The target is a bacterial cold-shock domain (CSD domain-containing protein), a fold best known for binding single-stranded nucleic acids. The site addressed here poses a mixed chemical problem. Aromatic side chains offer a broad nonpolar surface, but arginine, lysine and acidic residues lie close around it. A binder must cover the aromatics while giving the charged groups suitable partners, all from one rigid scaffold. The scaffold here was a 92-residue helical minibinder. Every structure, and every effect on binding described below, was computed by a structure prediction model and its scoring of the interface; nothing was measured.

Target sequence: MSRHQGKVRWFNEIKGYGFIEDQNGGDVFVHASQIIIHGYKKLSQGETVYFDLKEGAKGPVAFNVDQIPENSALVENILFQSTQSSIA

Starting design: SFVARIRREVEGLIREFEALLREGRRKGRIDAEIRRKLERVVDRIFRLAAATGSLDILDEVLFRLLRAVVRLNLPGENPLLEAIVEAHDRVQ

The two are predicted to dock like this:
């Protein structure tokens, strides 16, 4: 399932929720529990994020929100470079 | 029913809120004058919705108001967004 891309419109760090503007339009709700950045359960306004989009009872909702593009080739190259650095 | 009557009254107040937002859109920003008016309507909305005793209604109203503001993407919106969150919190 392909990931959506969007920009953080607003995020309230105290309440732990906010909204993402989806690249294809529309405002998508995000809760801190869906932020999968290790040790980092907040988002900054203007930040580019990637997420799974699901329709909820109160409108669109973002799941599994992170800052890493879904491009598997790019992610694998980063991991490969890190491993090669360790070996070298 | 009591809840249905409250919902209809809340809808009327949400329309008032949206009209004030359109005034902000025409001005190109949410200035302090418009924000004051919006915050007063927001307080009325949450106090009335809280009378239902339903957290679902309070949350439904919360996200409707937040989405309406975010959709505008106007300068000056962040203090209003925070005020909406605070008003929702105060009635719980």
């Amino acid at each position: 399932m392909s990931r959506h891309q969007g920009k953080v419109r607003w995020f309230n760090e105290i309440k732990g929720y906010g909204f993402i503007e989806d690249q294809n339009g529309g405002d998508v709700f995000v809760h801190a529990s869906q932020i999968i950045i290790h040790g980092y359960k907040k988002l900054s306004q203007g930040e580019t994020v990637y997420f799974d989009l699901k329709e909820g009872a109160k409108g669109p909702v973002a799941f599994n929100v992170d800052q890493i593009p879904e491009n598997s080739a790019l992610v694998e190259n980063i991991l490969f470079q890190s491993t090669q650095s360790s070996i070298a | 029913s009591f809840v249905a009557r409250i919902r209809r009254e809340v809808e009327g107040l949400i329309r008032e809120f949206e009209a004030l937002l359109r005034e902000g859109r025409r001005k190109g920003r949410i200035d302090a004058e418009i924000r004051r008016k919006l915050e007063r309507v927001v307080d009325r909305i949450f106090r009335l919705a809280a009378a239902t005793g339903s957290l679902d209604i309070l949350d439904e109203v919360l996200f409707r108001l937040l989405r309406a503001v975010v959709r505008l993407n106007l300068p000056g919106e962040n203090p209003l967004l925070e005020a909406i969150v605070e008003a929702h919190d105060r009635v719980q």

The starting design met the target through its helices 3 and 4 and the loop between them. On helix 3, F63 and L66 covered the target's aromatics, with V70 further along beside the target's R9, F19 and D27. On helix 4, L81, E82 and V85 gathered around the target's W10. Each step below applied one or two swaps to the incumbent, the best design up to that point.

## Step 1: L62V

With L62V applied, contact with the target was predicted to weaken, by a plain margin, and the starting design remained the incumbent. Residue 62 lies on helix 3, where leucine only grazed the target's Y17. The shorter valine did the same. Elsewhere the binder's L66 gained packing on Y17 and D89 gained packing on the target's K15, so the listed contacts do not explain the loss.

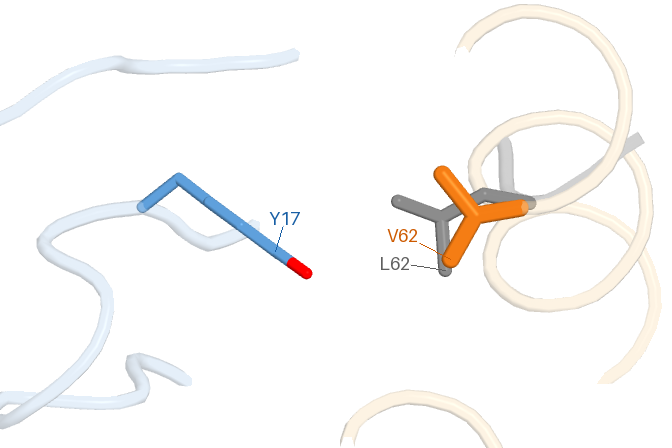
Close-up of L62V beside the target's Y17, with the old side chain in gray, the new one in orange and the target residue in blue. Each close-up shows one of several predicted models, with close polar atoms joined by dashes; the text follows the consensus of the predictions, so the two can differ.

## Step 2: L81I

Our model suggested that L81I severely hinders recognition of the target, and the incumbent stayed. On helix 4, L81 had packed against the target's W10. Isoleucine is just as nonpolar and has the same number of atoms, yet its placement could not be predicted with confidence. The difference in branching may matter here, an inference that points to shape rather than greasiness.

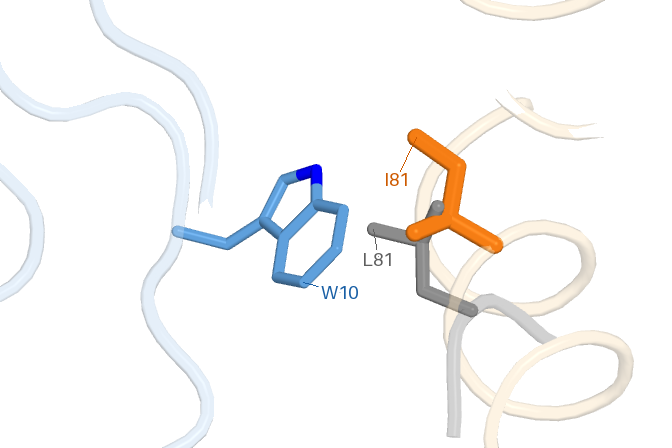
Close-up of L81I at the target's W10.

## Step 3: D59E/E82V

Variant D59E/E82V behaved in the model as a badly compromised binder and was not carried forward. On helix 3, D59 had rested against the target's K58, and E59 formed a salt bridge with it. On helix 4, E82 had hydrogen-bonded to the target's W10 and N12 while also packing on W10; V82 kept no steady contact. The binder's R67 also lost its hydrogen bond to the backbone of P60, and V85 its packing on Y17, although L66 gained Y17. Valine's side chain cannot hydrogen-bond, which probably contributed, but the two swaps were not separated.

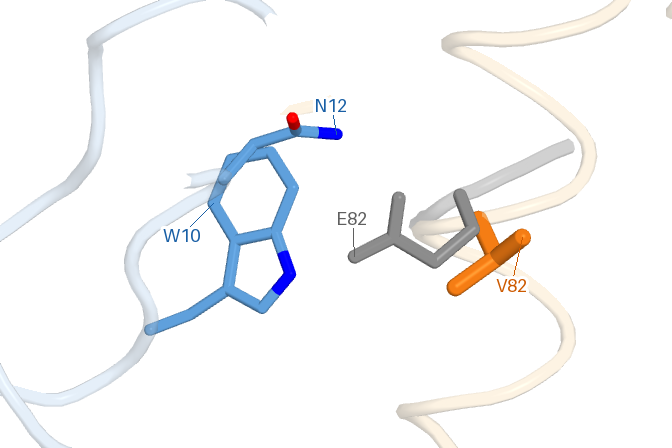
Close-up of E82V, with the target's W10 and N12.

## Step 4: L62K/F63Y

Edited by L62K/F63Y, the incumbent was predicted to bind the target less strongly, and it was retained unedited. Both residues sit on helix 3. K62 packed on the target's Y17, which L62 had only grazed. F63 had covered Y17, F19, F29 and K58, whereas Y63 kept only F29 and K58. Tyrosine's added polarity may suit this largely aromatic patch poorly, though the pair leaves the share of each swap open.

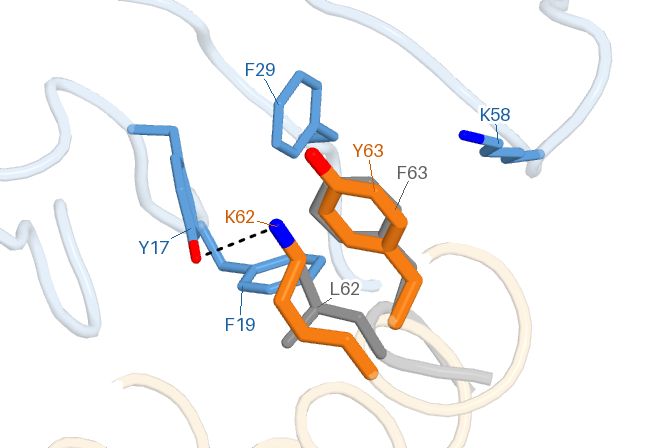
Close-up of L62K and F63Y, with the target's Y17, F19, F29 and K58.

## Step 5: L62D/R67M

When L62D/R67M was applied, contact with the target was expected to weaken greatly, so the incumbent held. The side chain of R67, on helix 3, had packed on the target's F19 and G59 and hydrogen-bonded to the backbone of D27, K58 and P60. Neither M67 nor D62 could be placed reliably. Methionine cannot replace arginine's hydrogen bonds, a likely part of the loss, but D62 came with it and the effects cannot be divided.

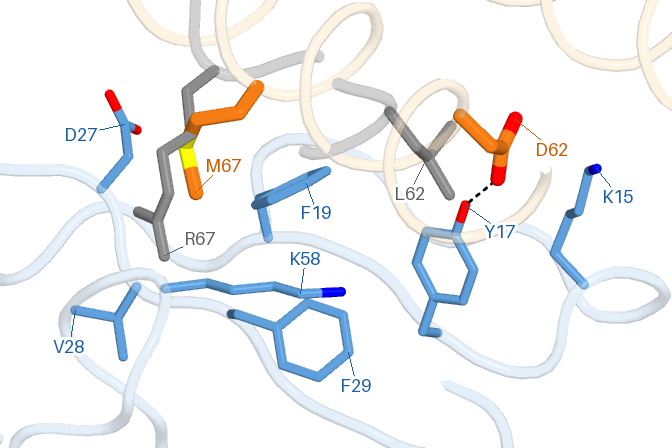
Close-up of L62D and R67M, with target residues including Y17, F19, D27 and K58.

## Step 6: V70Y/L81M

Our model suggested that V70Y/L81M hinders recognition of the target by a large margin, and the incumbent was unchanged. V70, near the end of helix 3, had packed on the target's R9, F19 and D27 and used its own backbone to hydrogen-bond to R9. L81 had packed on W10. Neither replacement settled into a dependable position. Tyrosine is much larger than valine, so crowding is a plausible reason, but the swaps were tested only together.

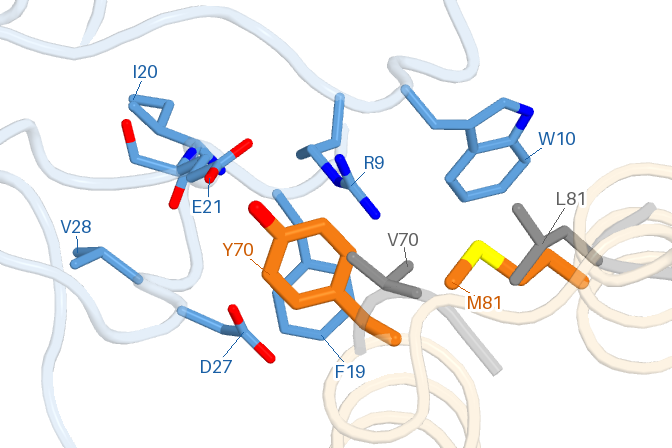
Close-up of V70Y and L81M, with target residues including R9, W10, F19 and D27.

## Step 7: E77S

Variant E77S behaved as an improved binder in the prediction and became the new incumbent. On helix 4, E77 had formed a salt bridge with the target's R9. S77 made a hydrogen bond to R9 instead, and the neighboring N78 gained one as well, while V70 lost its backbone hydrogen bond to R9. A possible reading is that the smaller side chain let N78 share R9, which would offset the lost charge pairing.

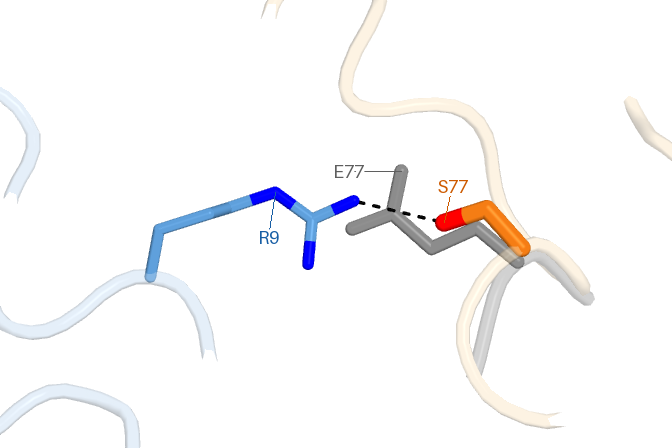
Close-up of E77S at the target's R9.

## Step 8: D59A

If the incumbent were edited by D59A, the model expected it to bind about as strongly, and the swap was not carried forward. In this background D59, on helix 3, made only slight contact with the target's K58, and A59 did likewise. With so little contact at stake, removing the acid probably cost little.

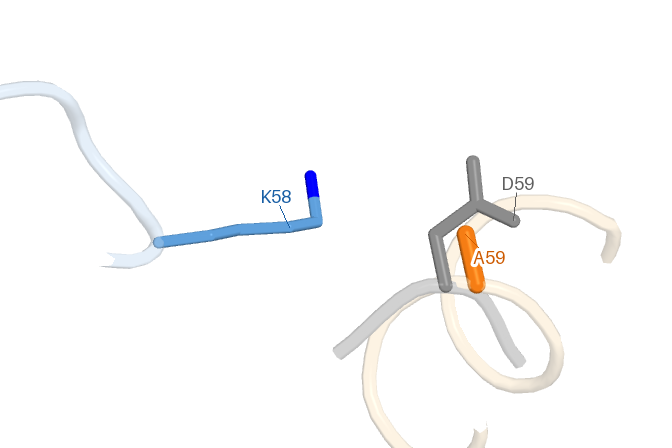
Close-up of D59A near the target's K58.

## Step 9: D59N/V70L

With D59N/V70L applied, contact with the target was predicted to weaken, and the E77S design stayed the incumbent. N59 still only grazed the target's K58. L70 kept R9 and F19 and regained a backbone hydrogen bond to R9, but lost its packing on D27. The binder's D56 gained a salt bridge with K58; against that, F63 lost Y17, R71 its salt bridge with D27, and S77 its hydrogen bond to R9. Leucine's extra bulk may have disturbed this corner, though N59 was also present.

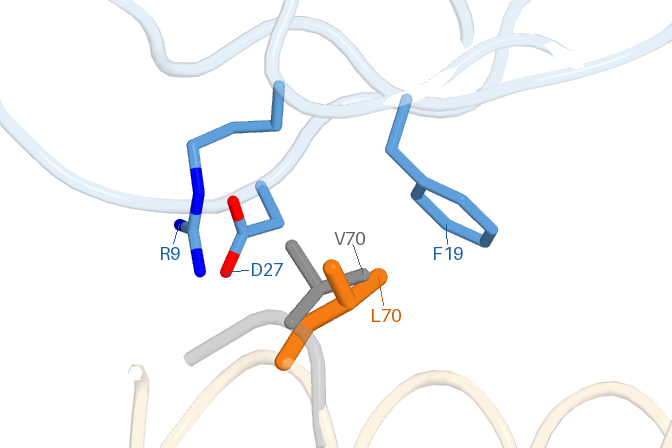
Close-up of V70L, with the target's R9, F19 and D27.

## Step 10: V70W

Our model suggested that V70W, tested alone, strongly hinders recognition of the target, so the incumbent was kept. V70 had packed on the target's R9, F19 and D27; W70 had no position the model could support. Tryptophan is far bulkier than valine, and the likeliest inference is that the space at this point on helix 3 is too small for it.

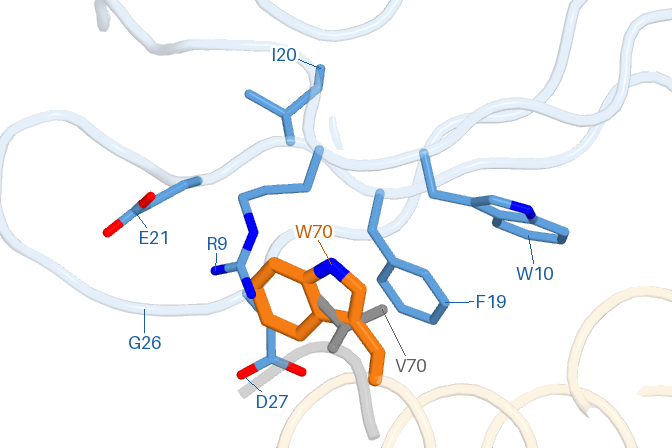
Close-up of V70W, with target residues including R9, F19 and D27.

## Step 11: F63Y/V85M

Variant F63Y/V85M behaved as a severely compromised binder in the model, leaving the incumbent in place. F63 had packed on the target's Y17 and F29, and V85, on helix 4, on W10, K15 and Y17. Both new side chains were left without a trustworthy placement. Polarity at 63 and the longer, more flexible chain at 85 are both possible causes that this pair cannot tell apart.

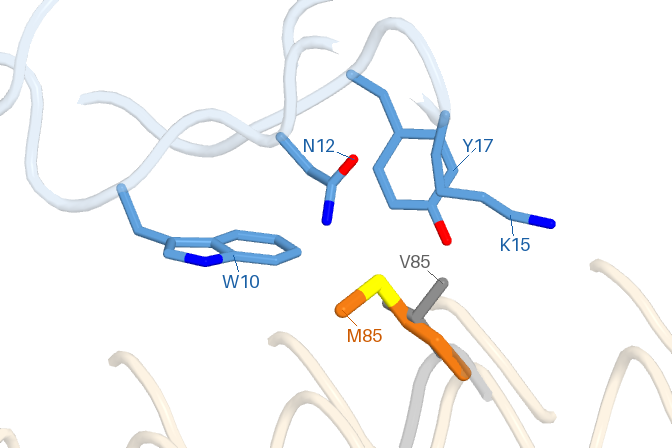
Close-up of V85M, with the target's W10, N12, K15 and Y17.

## Step 12: N73T/D89Y

Edited by N73T/D89Y, the incumbent was predicted to bind far less strongly, and neither swap was kept. In the loop between helices 3 and 4, T73 preserved N73's hydrogen bond and packing with the target's R9. On helix 4, D89 had formed a salt bridge with K15, and Y89 only packed against it. F63 also lost Y17, and R67 lost G59 and the backbone of P60. The missing charge pairing at K15 may have contributed, but the pair does not isolate it.

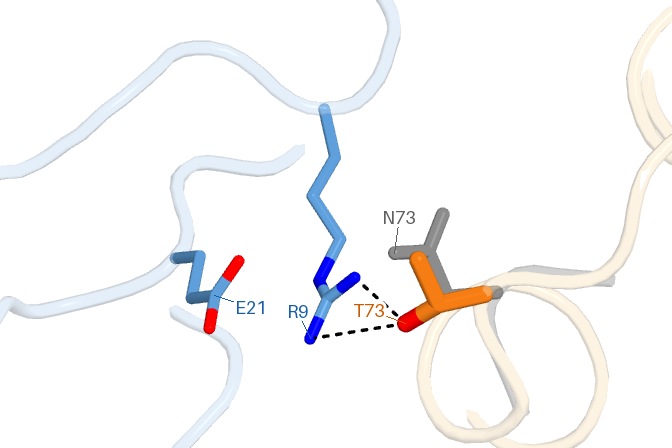
Close-up of N73T, with the target's R9 and E21.

## Step 13: F17L/N73R

When F17L/N73R was applied, contact with the target was expected to strengthen, and the pair was carried into a new incumbent. Residue 17, on helix 1, had no steady target contact before or after. In the loop, N73 had hydrogen-bonded to and packed on the target's R9; R73 turned to the acids instead, with salt bridges to E21 and D27. F63 lost Y17 and R71 its salt bridge with D27. Opposite charges offer a reasonable explanation, though F17L was not tested separately.

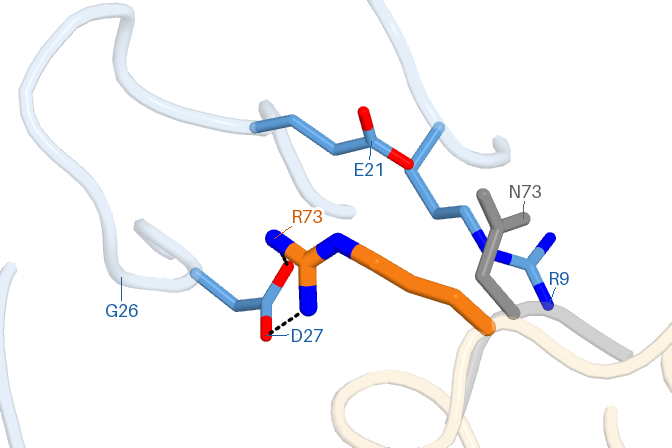
Close-up of N73R, with the target's R9, E21, G26 and D27.

## Step 14: V70E/V85Q

Our model suggested that V70E/V85Q hinders recognition of the target severely, and the incumbent was retained. V70 had packed on the target's R9, F19 and D27, and V85 on W10, K15 and Y17. Neither E70 nor Q85 could be located with any certainty. Both swaps put polar groups where nonpolar ones had packed against aromatics, a probable but unapportioned cause.

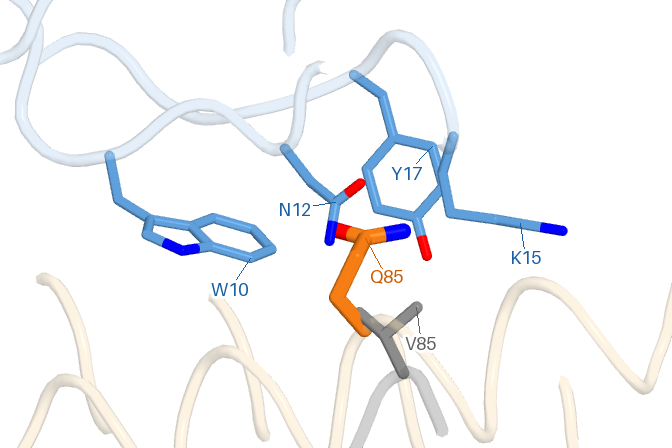
Close-up of V85Q, laid onto the earlier design's pose, with the target's W10, N12, K15 and Y17.

## Step 15: L48R/F63L

Variant L48R/F63L behaved as an improved binder in the prediction and replaced the incumbent. Residue 48, on helix 2, made no steady target contact in either form. L63 kept the packing of F63 on the target's F29 and K58. Around it, D56 gained a salt bridge with K58, E60 packed on K58, and L62 packed on Y17. The smaller leucine may have let these neighbors approach, but L48R came with it and the credit stays shared.

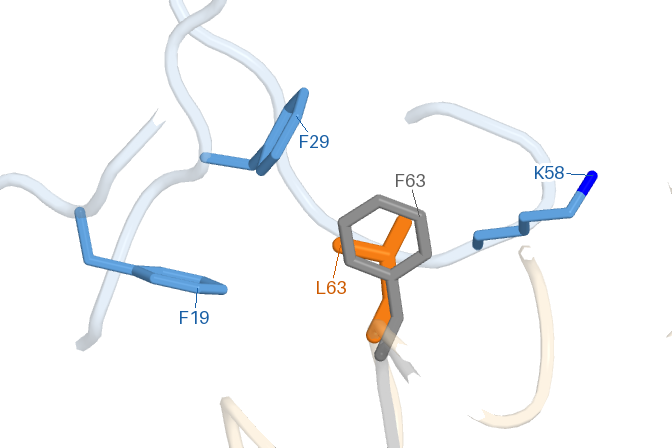
Close-up of F63L, with the target's F19, F29 and K58.

## Step 16: E82A

If the incumbent were edited by E82A, the model expected it to bind the target less strongly, so E82 was kept. E82 had hydrogen-bonded to the target's W10 and N12 and packed on W10; A82 held no steady contact. N78 lost its hydrogen bond to R9, and the binder's R73 came close to R9, which carries the same charge. Alanine has neither the length nor the polar group to replace glutamate, the simplest inference for the loss.

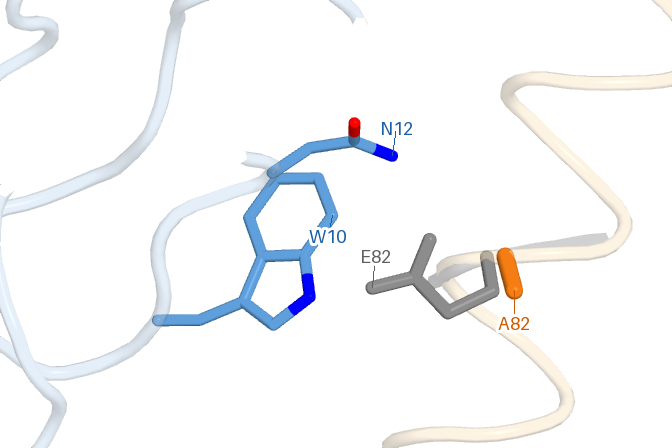
Close-up of E82A, with the target's W10 and N12.

## Step 17: L62Q

With L62Q applied, contact with the target was predicted to weaken, and the incumbent stood. L62 had packed on the target's Y17. Q62 hydrogen-bonded to Y17 instead, while D56 lost its salt bridge with K58. The new hydrogen bond apparently did not make up for the lost nonpolar packing and charge pairing.

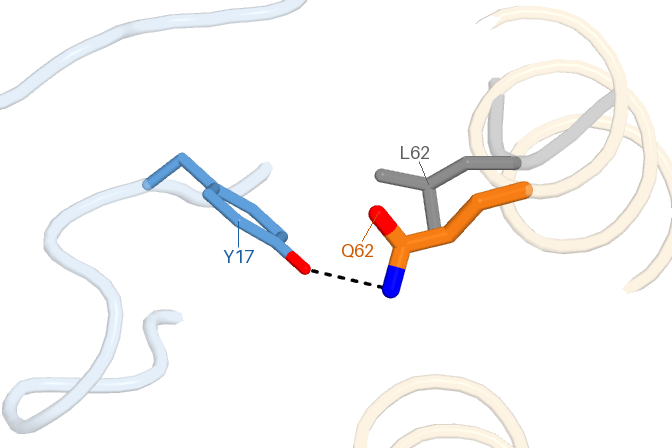
Close-up of L62Q at the target's Y17.

## The best design

The best design was the incumbent from step 15, carrying F17L, L48R, F63L, N73R and E77S. It was predicted to bind far better than the starting design, with a confidently modelled interface.

Final design: SFVARIRREVEGLIRELEALLREGRRKGRIDAEIRRKLERVVDRIFRRAAATGSLDILDEVLLRLLRAVVRLRLPGSNPLLEAIVEAHDRVQ

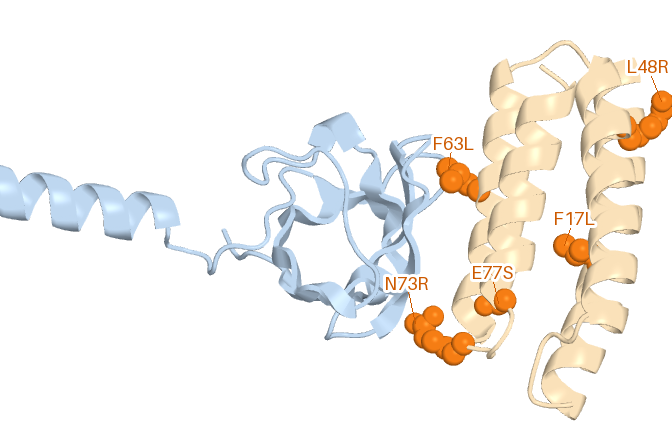
The whole final complex, with the target in pale blue, the binder in pale orange and the side chains that differ from the start as orange spheres.

## What this target wants from a binder

The predictions favor a nonpolar core facing the target's aromatics. Leucine is preferred at 81 against W10, where even isoleucine alone did badly, and at 62 beside Y17, where valine and glutamine each fell short. Position 70 favors the compact valine: tryptophan alone failed badly, and leucine, tyrosine and glutamate did poorly in pairs. Position 63 accepts phenylalanine or leucine, while tyrosine appeared only in losing pairs. Valine at 85 is best left alone, though its replacements were never tested singly.

Around that core, polar groups need matched partners. The predictions favor glutamate at 82 for W10 and N12, and serine at 77 for R9. More tentatively, they favor arginine at 73 facing E21 and D27, arginine at 67 reaching the target's backbone, and aspartate at 89 paired with K15. Position 59 matters less, since alanine there changed little. What to avoid is bulk at 70, lost polarity at 82, and polar replacements at 62.